# Fitting a nanobody to a DUF167 domain-containing protein

The nanobody covers a patch of a DUF167 domain-containing protein where a helix ends in two phenylalanines and runs into a loop of glycine and arginines. Nearby strands add charged side chains.

Target sequence: MKEVIKVIVKPNASKFAIKKKDNYYIVSVKSVAENGKANMELIRELRKFFGRRVRIIRGVKSRKKIIEIS

Starting nanobody: DVQLQESGGGLVQAGGSLRLSCAASGSINSLQPIGWWRQAPGKEREFVARIIFGRDIQLADSVKGRFTISIDSAENTLALQMNRLKPEDTAVYYCFAYNGDAYWGQGTQVTVSS

Predicted structure:
């Protein structure tokens, strides 16, 4: 069953971190927000965190993203 | 490196209960999220239940009200209490944990007969 979450991405962080709020996640990624690097790190790390497939369904070029977990 | 070992699976009649356990080689409290996934034959693995950061419990809609997830810190185990089991709950159940890398157990078979 597919799951949809809201994520706020903080690029250029000194370390990777995931924080859960009531209705969204804040994800700090080390990668810069250029050439899709932050998105690639986000997807890779969320796949590990959730243990399933992860894709960005909204907000590809935005720090506010809608993520599908399947 | 974290090792996860499930136990408690088996055959049960519909309406029955089972309790699954997952033993972890490292401190279970440092492994968050930690939870349960299942895979029925011919289907993709699906989320069942997880605990995030020790307090946030999430359950799949299909198991809410029937399944309870918990951690026993003294025994260093994760548990899944499964009540009012249905044939559609038949699957291999996998323990999952995260500490920056993802870890999976080998799985335990749950079969619910009508």

All structures and binding effects here are computed, with none measured. Numbering is sequential along each chain and follows no antibody scheme. Every edit is to the binder, and each step starts from the best design so far, called the current lead.

1. I52 in CDR2 rests against target K20 and F49, and Y98 in CDR3 against target K48 and F49. Would I52R/Y98H likely compromise the binder's hold? Prediction: Yes, it likely would. The variant cannot be placed reliably. Arginine near K20 may be repelled, though either edit could be responsible.

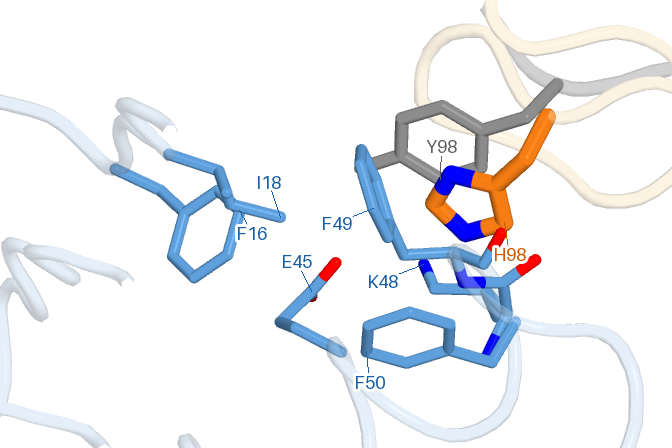
Y98H is overlaid on the lead's pose near target K48 and F49, with the old side chain gray, the new one orange and target residues blue. Dashes in these pictures mark polar contacts in a single prediction; a bond that most other predictions lack is treated as absent in the text.

2. F96 in CDR3 lies against target F49, F50 and G51, while Y98 meets target K48 and F49. What verdict describes the binding consequence of F96D/Y98L? Prediction: Decline. The new contacts are uncertain, but two rings are gone, and aspartate probably suits this nonpolar patch poorly.

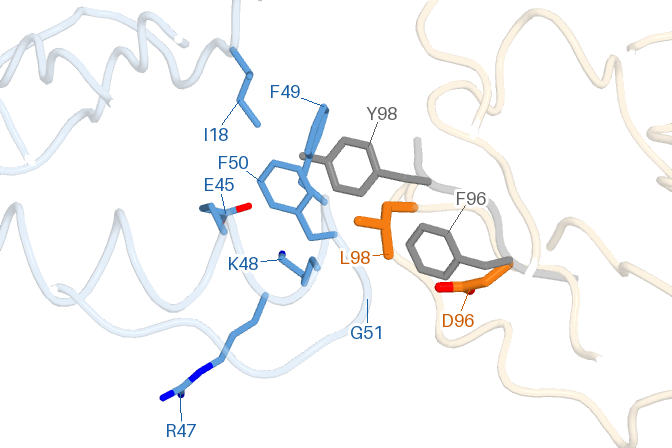
F96D/Y98L is overlaid on the lead's pose near target K48 through G51.

3. In CDR3, G100 grazes target E45 and K48, and A102 leans on that lysine. Is G100W/A102W an upgrade over the current lead? Prediction: No, it's a downgrade. No dependable arrangement emerges, perhaps because two tryptophans crowd the target's helix.

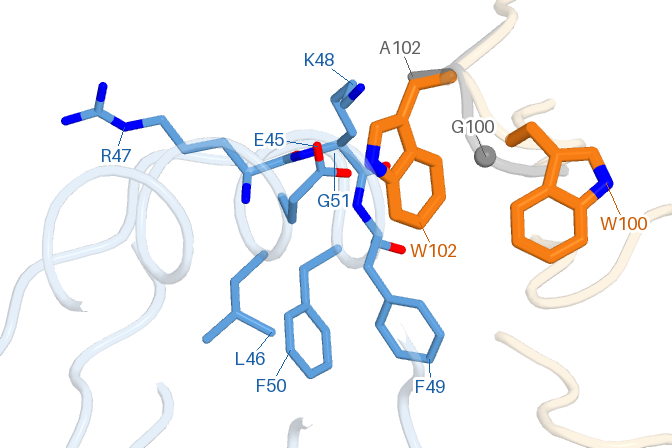
G100W/A102W is overlaid on the lead's pose near target E45 and K48.

4. Q58 in CDR2 brushes target E3, K20 and Y25, and Y98 sits against target K48 and F49. Would Q58N/Y98F loosen the hold? Prediction: Yes, probably. The binder's placement is unclear, so the cost could lie in the shorter amide side chain, the missing hydroxyl or both.

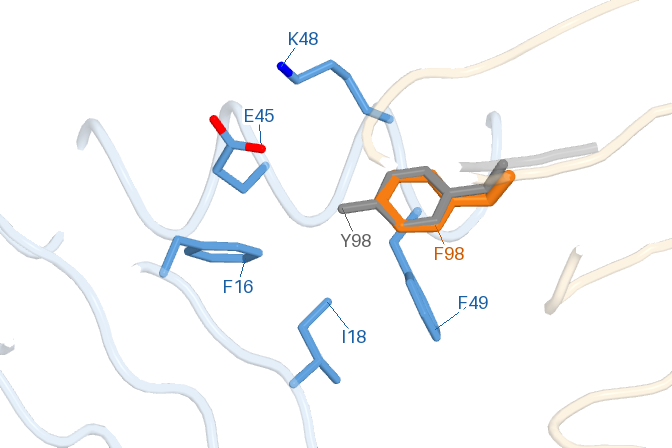
Y98F appears beside target E45, K48 and F49.

5. F96 covers target F49, F50 and G51. What does F96W do to binding? Prediction: Decline. Tryptophan's contacts cannot be assigned, but this lone edit suggests that being aromatic is not enough here and that ring size or shape matters.

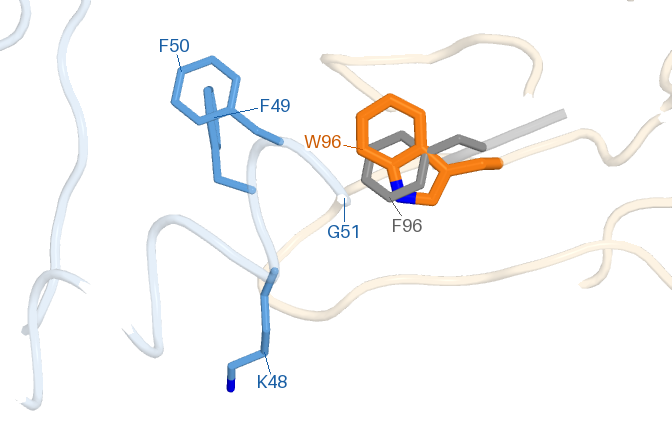
F96W is shown with target K48 through G51.

6. A102 touches target K48, next to the stretch from F49 to G51 that binder F96 covers. Is F96W/A102L an upgrade? Prediction: No, a downgrade. The complex is poorly defined, and a larger nonpolar group at 102 apparently cannot make up for the tryptophan.

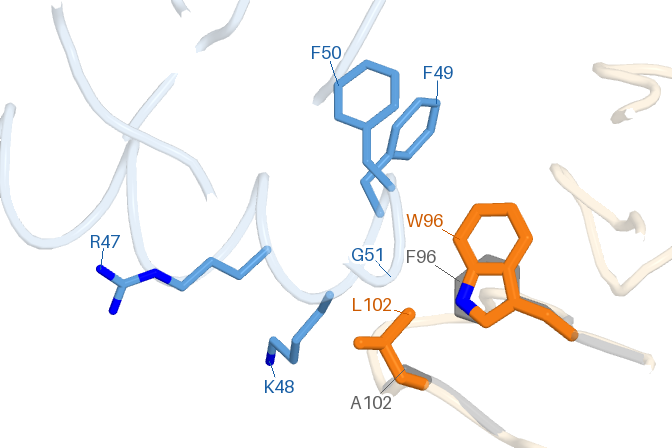
F96W/A102L is overlaid on the lead's pose near target K48 through G51.

7. Y98 contacts target K48 and F49, while G100 skims target E45 and K48. Would Y98T/G100K compromise the hold? Prediction: Yes, most likely. With the geometry unresolved, one possibility is that threonine lacks tyrosine's reach. The added lysine could also be repelled by K48.

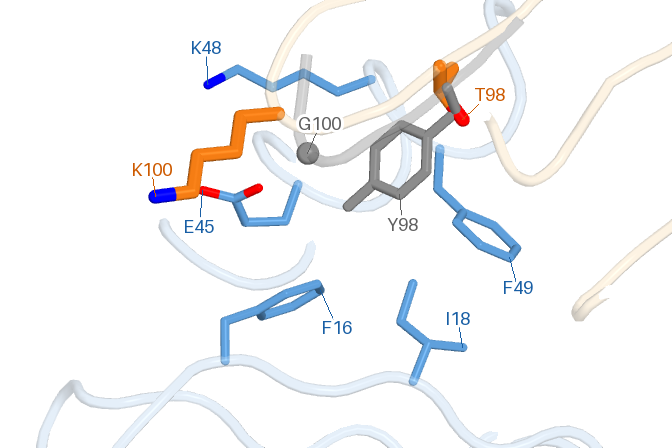
Y98T/G100K appears with target E45, K48 and F49.

8. P33 in CDR1 touches target F49, and N99 in CDR3 has no lasting target contact. Which word sums up P33L/N99R for binding? Prediction: Improvement. Both edits enter the current lead. L33 still meets F49, and R99 finds no steady partner. Binder F53 trades target F49 for I18, and binder D101 loses its salt bridge to target K48. Leucine may fit the phenylalanine better, but neither edit is tested alone.

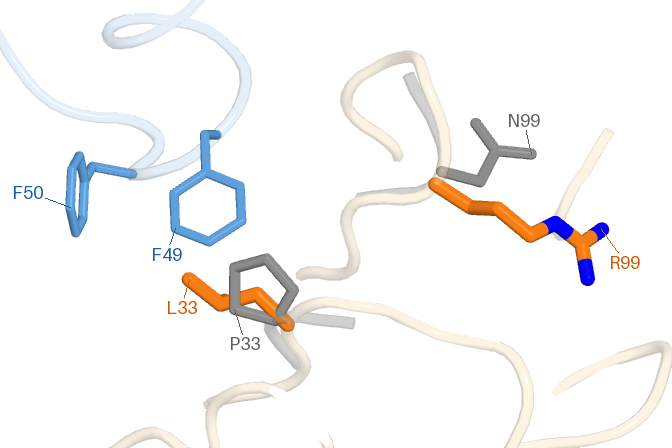
P33L/N99R is shown with target F49 and F50.

9. F53 in CDR2 now lies along target I18, K19 and K20, and F96 remains on target F49 through G51. Is F53W/F96W an upgrade? Prediction: No, a large downgrade. There is no trustworthy placement. F96W is already unfavorable alone, and extra bulk at 53 may add to the cost.

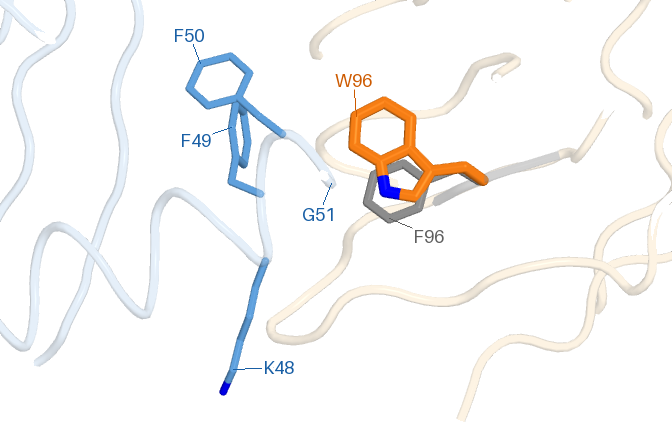
F96W is overlaid on the lead's pose near target F49, F50 and G51.

10. I34 in CDR1 makes no consistent target contact, while A102 rests on target K48. Would I34V/A102S weaken the hold? Prediction: Unlikely; it would probably tighten. Both edits are carried forward. S102 keeps the K48 contact and adds a hydrogen bond to that residue's backbone. This bond plausibly explains the gain, although V34, still outside the interface, could help indirectly.

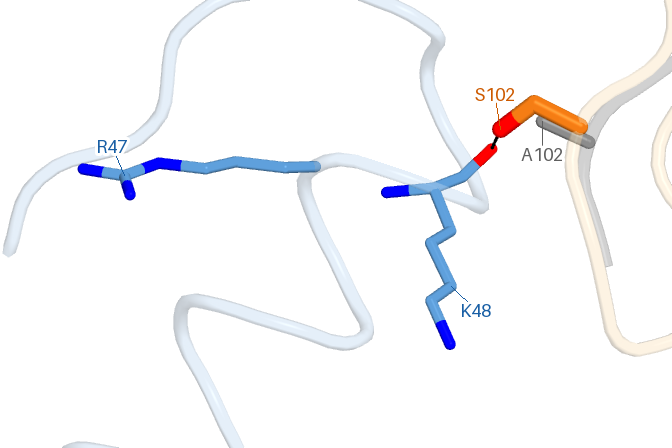
A102S appears beside target R47 and K48.

11. F96 spans target F49 through G51, and S102 bonds to the backbone of target K48. What is the binding effect of F96S/S102N? Prediction: Decline. The drop is large and the binding mode uncertain. Serine probably cannot replace the ring's packing, and asparagine may be too long to preserve the hydrogen bond.

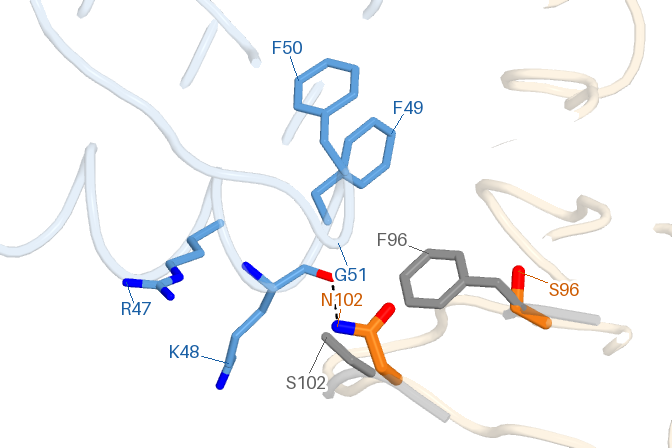
F96S/S102N is shown with target R47 through G51.

12. Y98 still presses against target K48 and F49. Is Y98D an upgrade over the current lead? Prediction: No, a steep downgrade. Aspartate could in principle pair with the lysine, but no convincing complex appears. Its charge seems a poor exchange for tyrosine's broad surface.

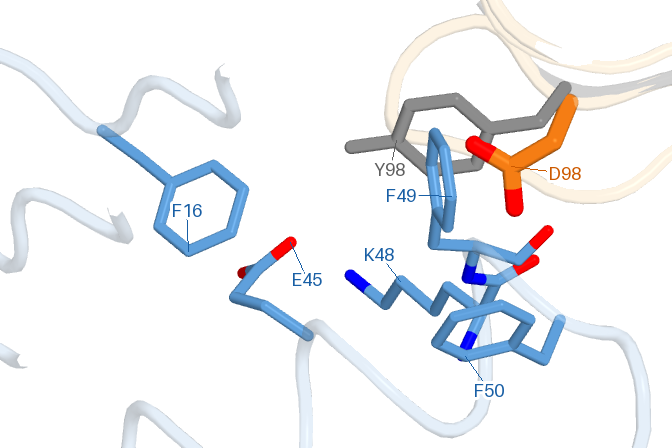
Y98D is overlaid on the lead's pose near target E45, K48 and F49.

13. D56 in CDR2 touches target K20, and F96 meets target F49 through G51. Would D56H/F96N compromise the hold? Prediction: Yes, probably severely. The new contacts are unknown. A polar amide likely serves the phenylalanine patch poorly, and losing the acid near K20 may contribute.

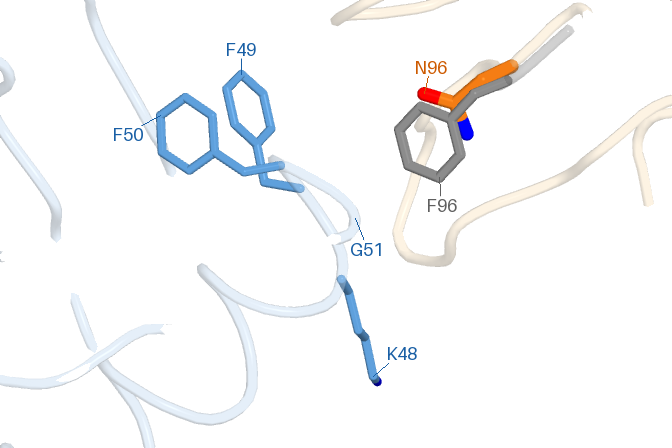
F96N appears with target K48 through G51.

14. D56 lies against target K20, while G100 only brushes target E45 and K48. Which word describes binding after D56S/G100T? Prediction: Decline. S56 and T100 keep the same partners, so the contacts do not explain it. Lost charge attraction or lost glycine flexibility might.

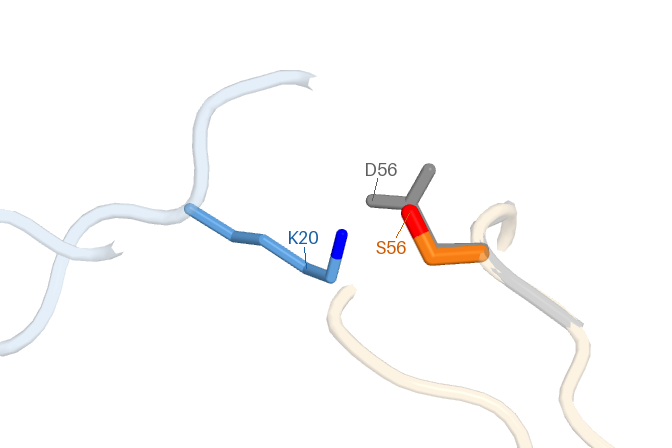
D56S is shown beside target K20.

15. F96 sits on target F49 through G51, and D101 in CDR3 now just grazes target K48. Is F96L/D101E an upgrade? Prediction: No, a major downgrade. The binder's position is in doubt. Leucine is nonpolar but may not match a flat ring's fit, though the longer acid could share the blame.

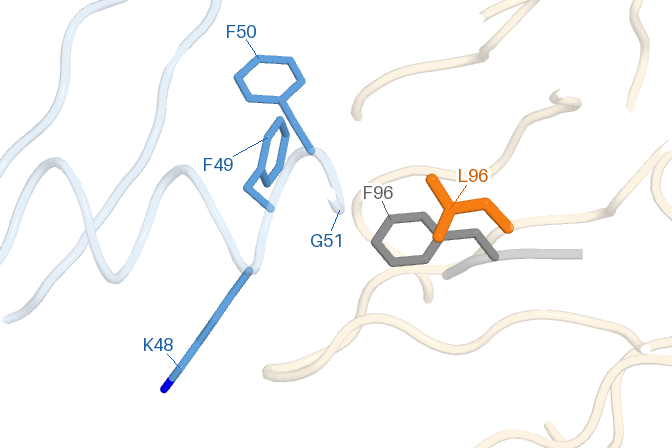
F96L appears with target F49, F50 and G51.

16. Y98 has target K48 and F49 as its partners. Would Y98M loosen the hold? Prediction: Yes, probably by a lot. Methionine cannot be located with confidence, but this single edit suggests that a flexible nonpolar chain is no substitute for tyrosine's ring and hydroxyl.

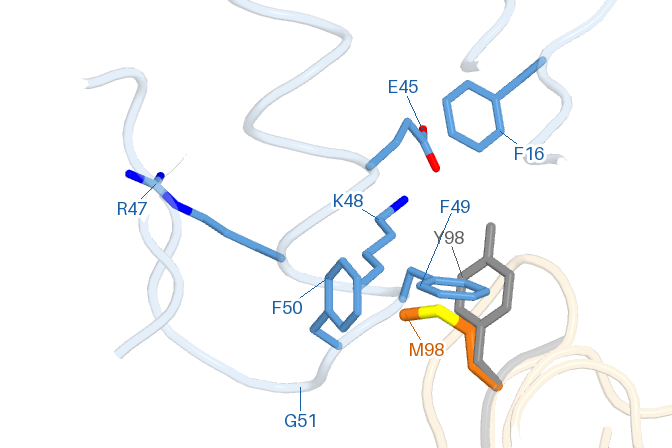
Y98M is overlaid on the lead's pose near target K48 and F49.

17. R55 in CDR2 has no stable contact with the target. What does R55D mean for binding? Prediction: Improvement. The edit is kept. D55 has no steady partner either, but framework W37 gains packing against target F50 and a hydrogen bond to the backbone of target G51. Binder R50 leaves target F50 and the like-charged target R52, and binder F53 leaves target I18. The benefit seems indirect, perhaps because the charge reversal suits a surface rich in lysine and arginine.

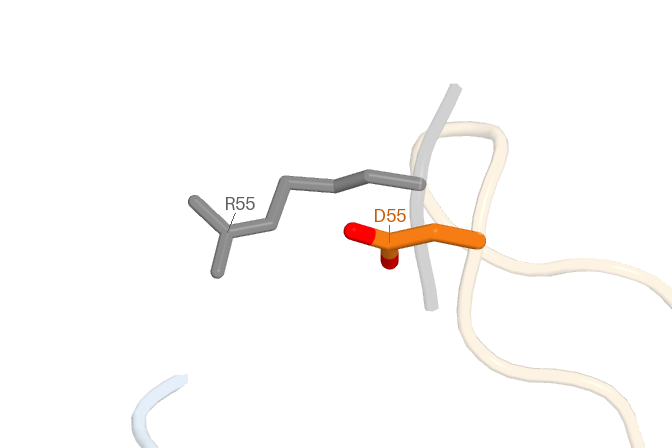
R55D is shown with no target residue close enough to draw.

The best design carries P33L/I34V/R55D/N99R/A102S. It is predicted to bind far better than the start, with moderate confidence in its modelled interface.

Final nanobody: DVQLQESGGGLVQAGGSLRLSCAASGSINSLQLVGWWRQAPGKEREFVARIIFGDDIQLADSVKGRFTISIDSAENTLALQMNRLKPEDTAVYYCFAYRGDSYWGQGTQVTVSS

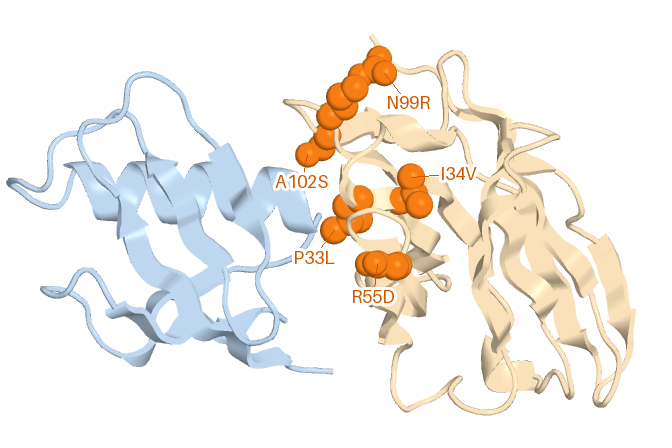
The whole final complex shows the target in pale blue, the binder in pale orange and the edited side chains as orange spheres.

Against this target, the predictions favor nonpolar cover for the end of the helix and the loop after it. Binder L33, I52, F96 and Y98 gather around target F49, while W37 lies across target F50, G51 and R52. Phenylalanine at 96 and tyrosine at 98 look especially worth keeping. Every variant replacing either fares worse, although only F96W, Y98D and Y98M are tested alone.

Around that core, the predictions favor complementary charges: binder E44 with target R53, binder R50 with target E3, and binder D56 with target K20. They also prefer aspartate to arginine at 55, outside the direct contacts. Leucine at 33 and a small hydrogen-bonding serine at 102 are favored as parts of pairs, with R99 and V34 respectively.

The changes to avoid, by these predictions, are replacing the rings at 96 and 98 and, on the weaker evidence of paired edits, adding bulk at 100, going larger than serine at 102 or removing the acid at 56.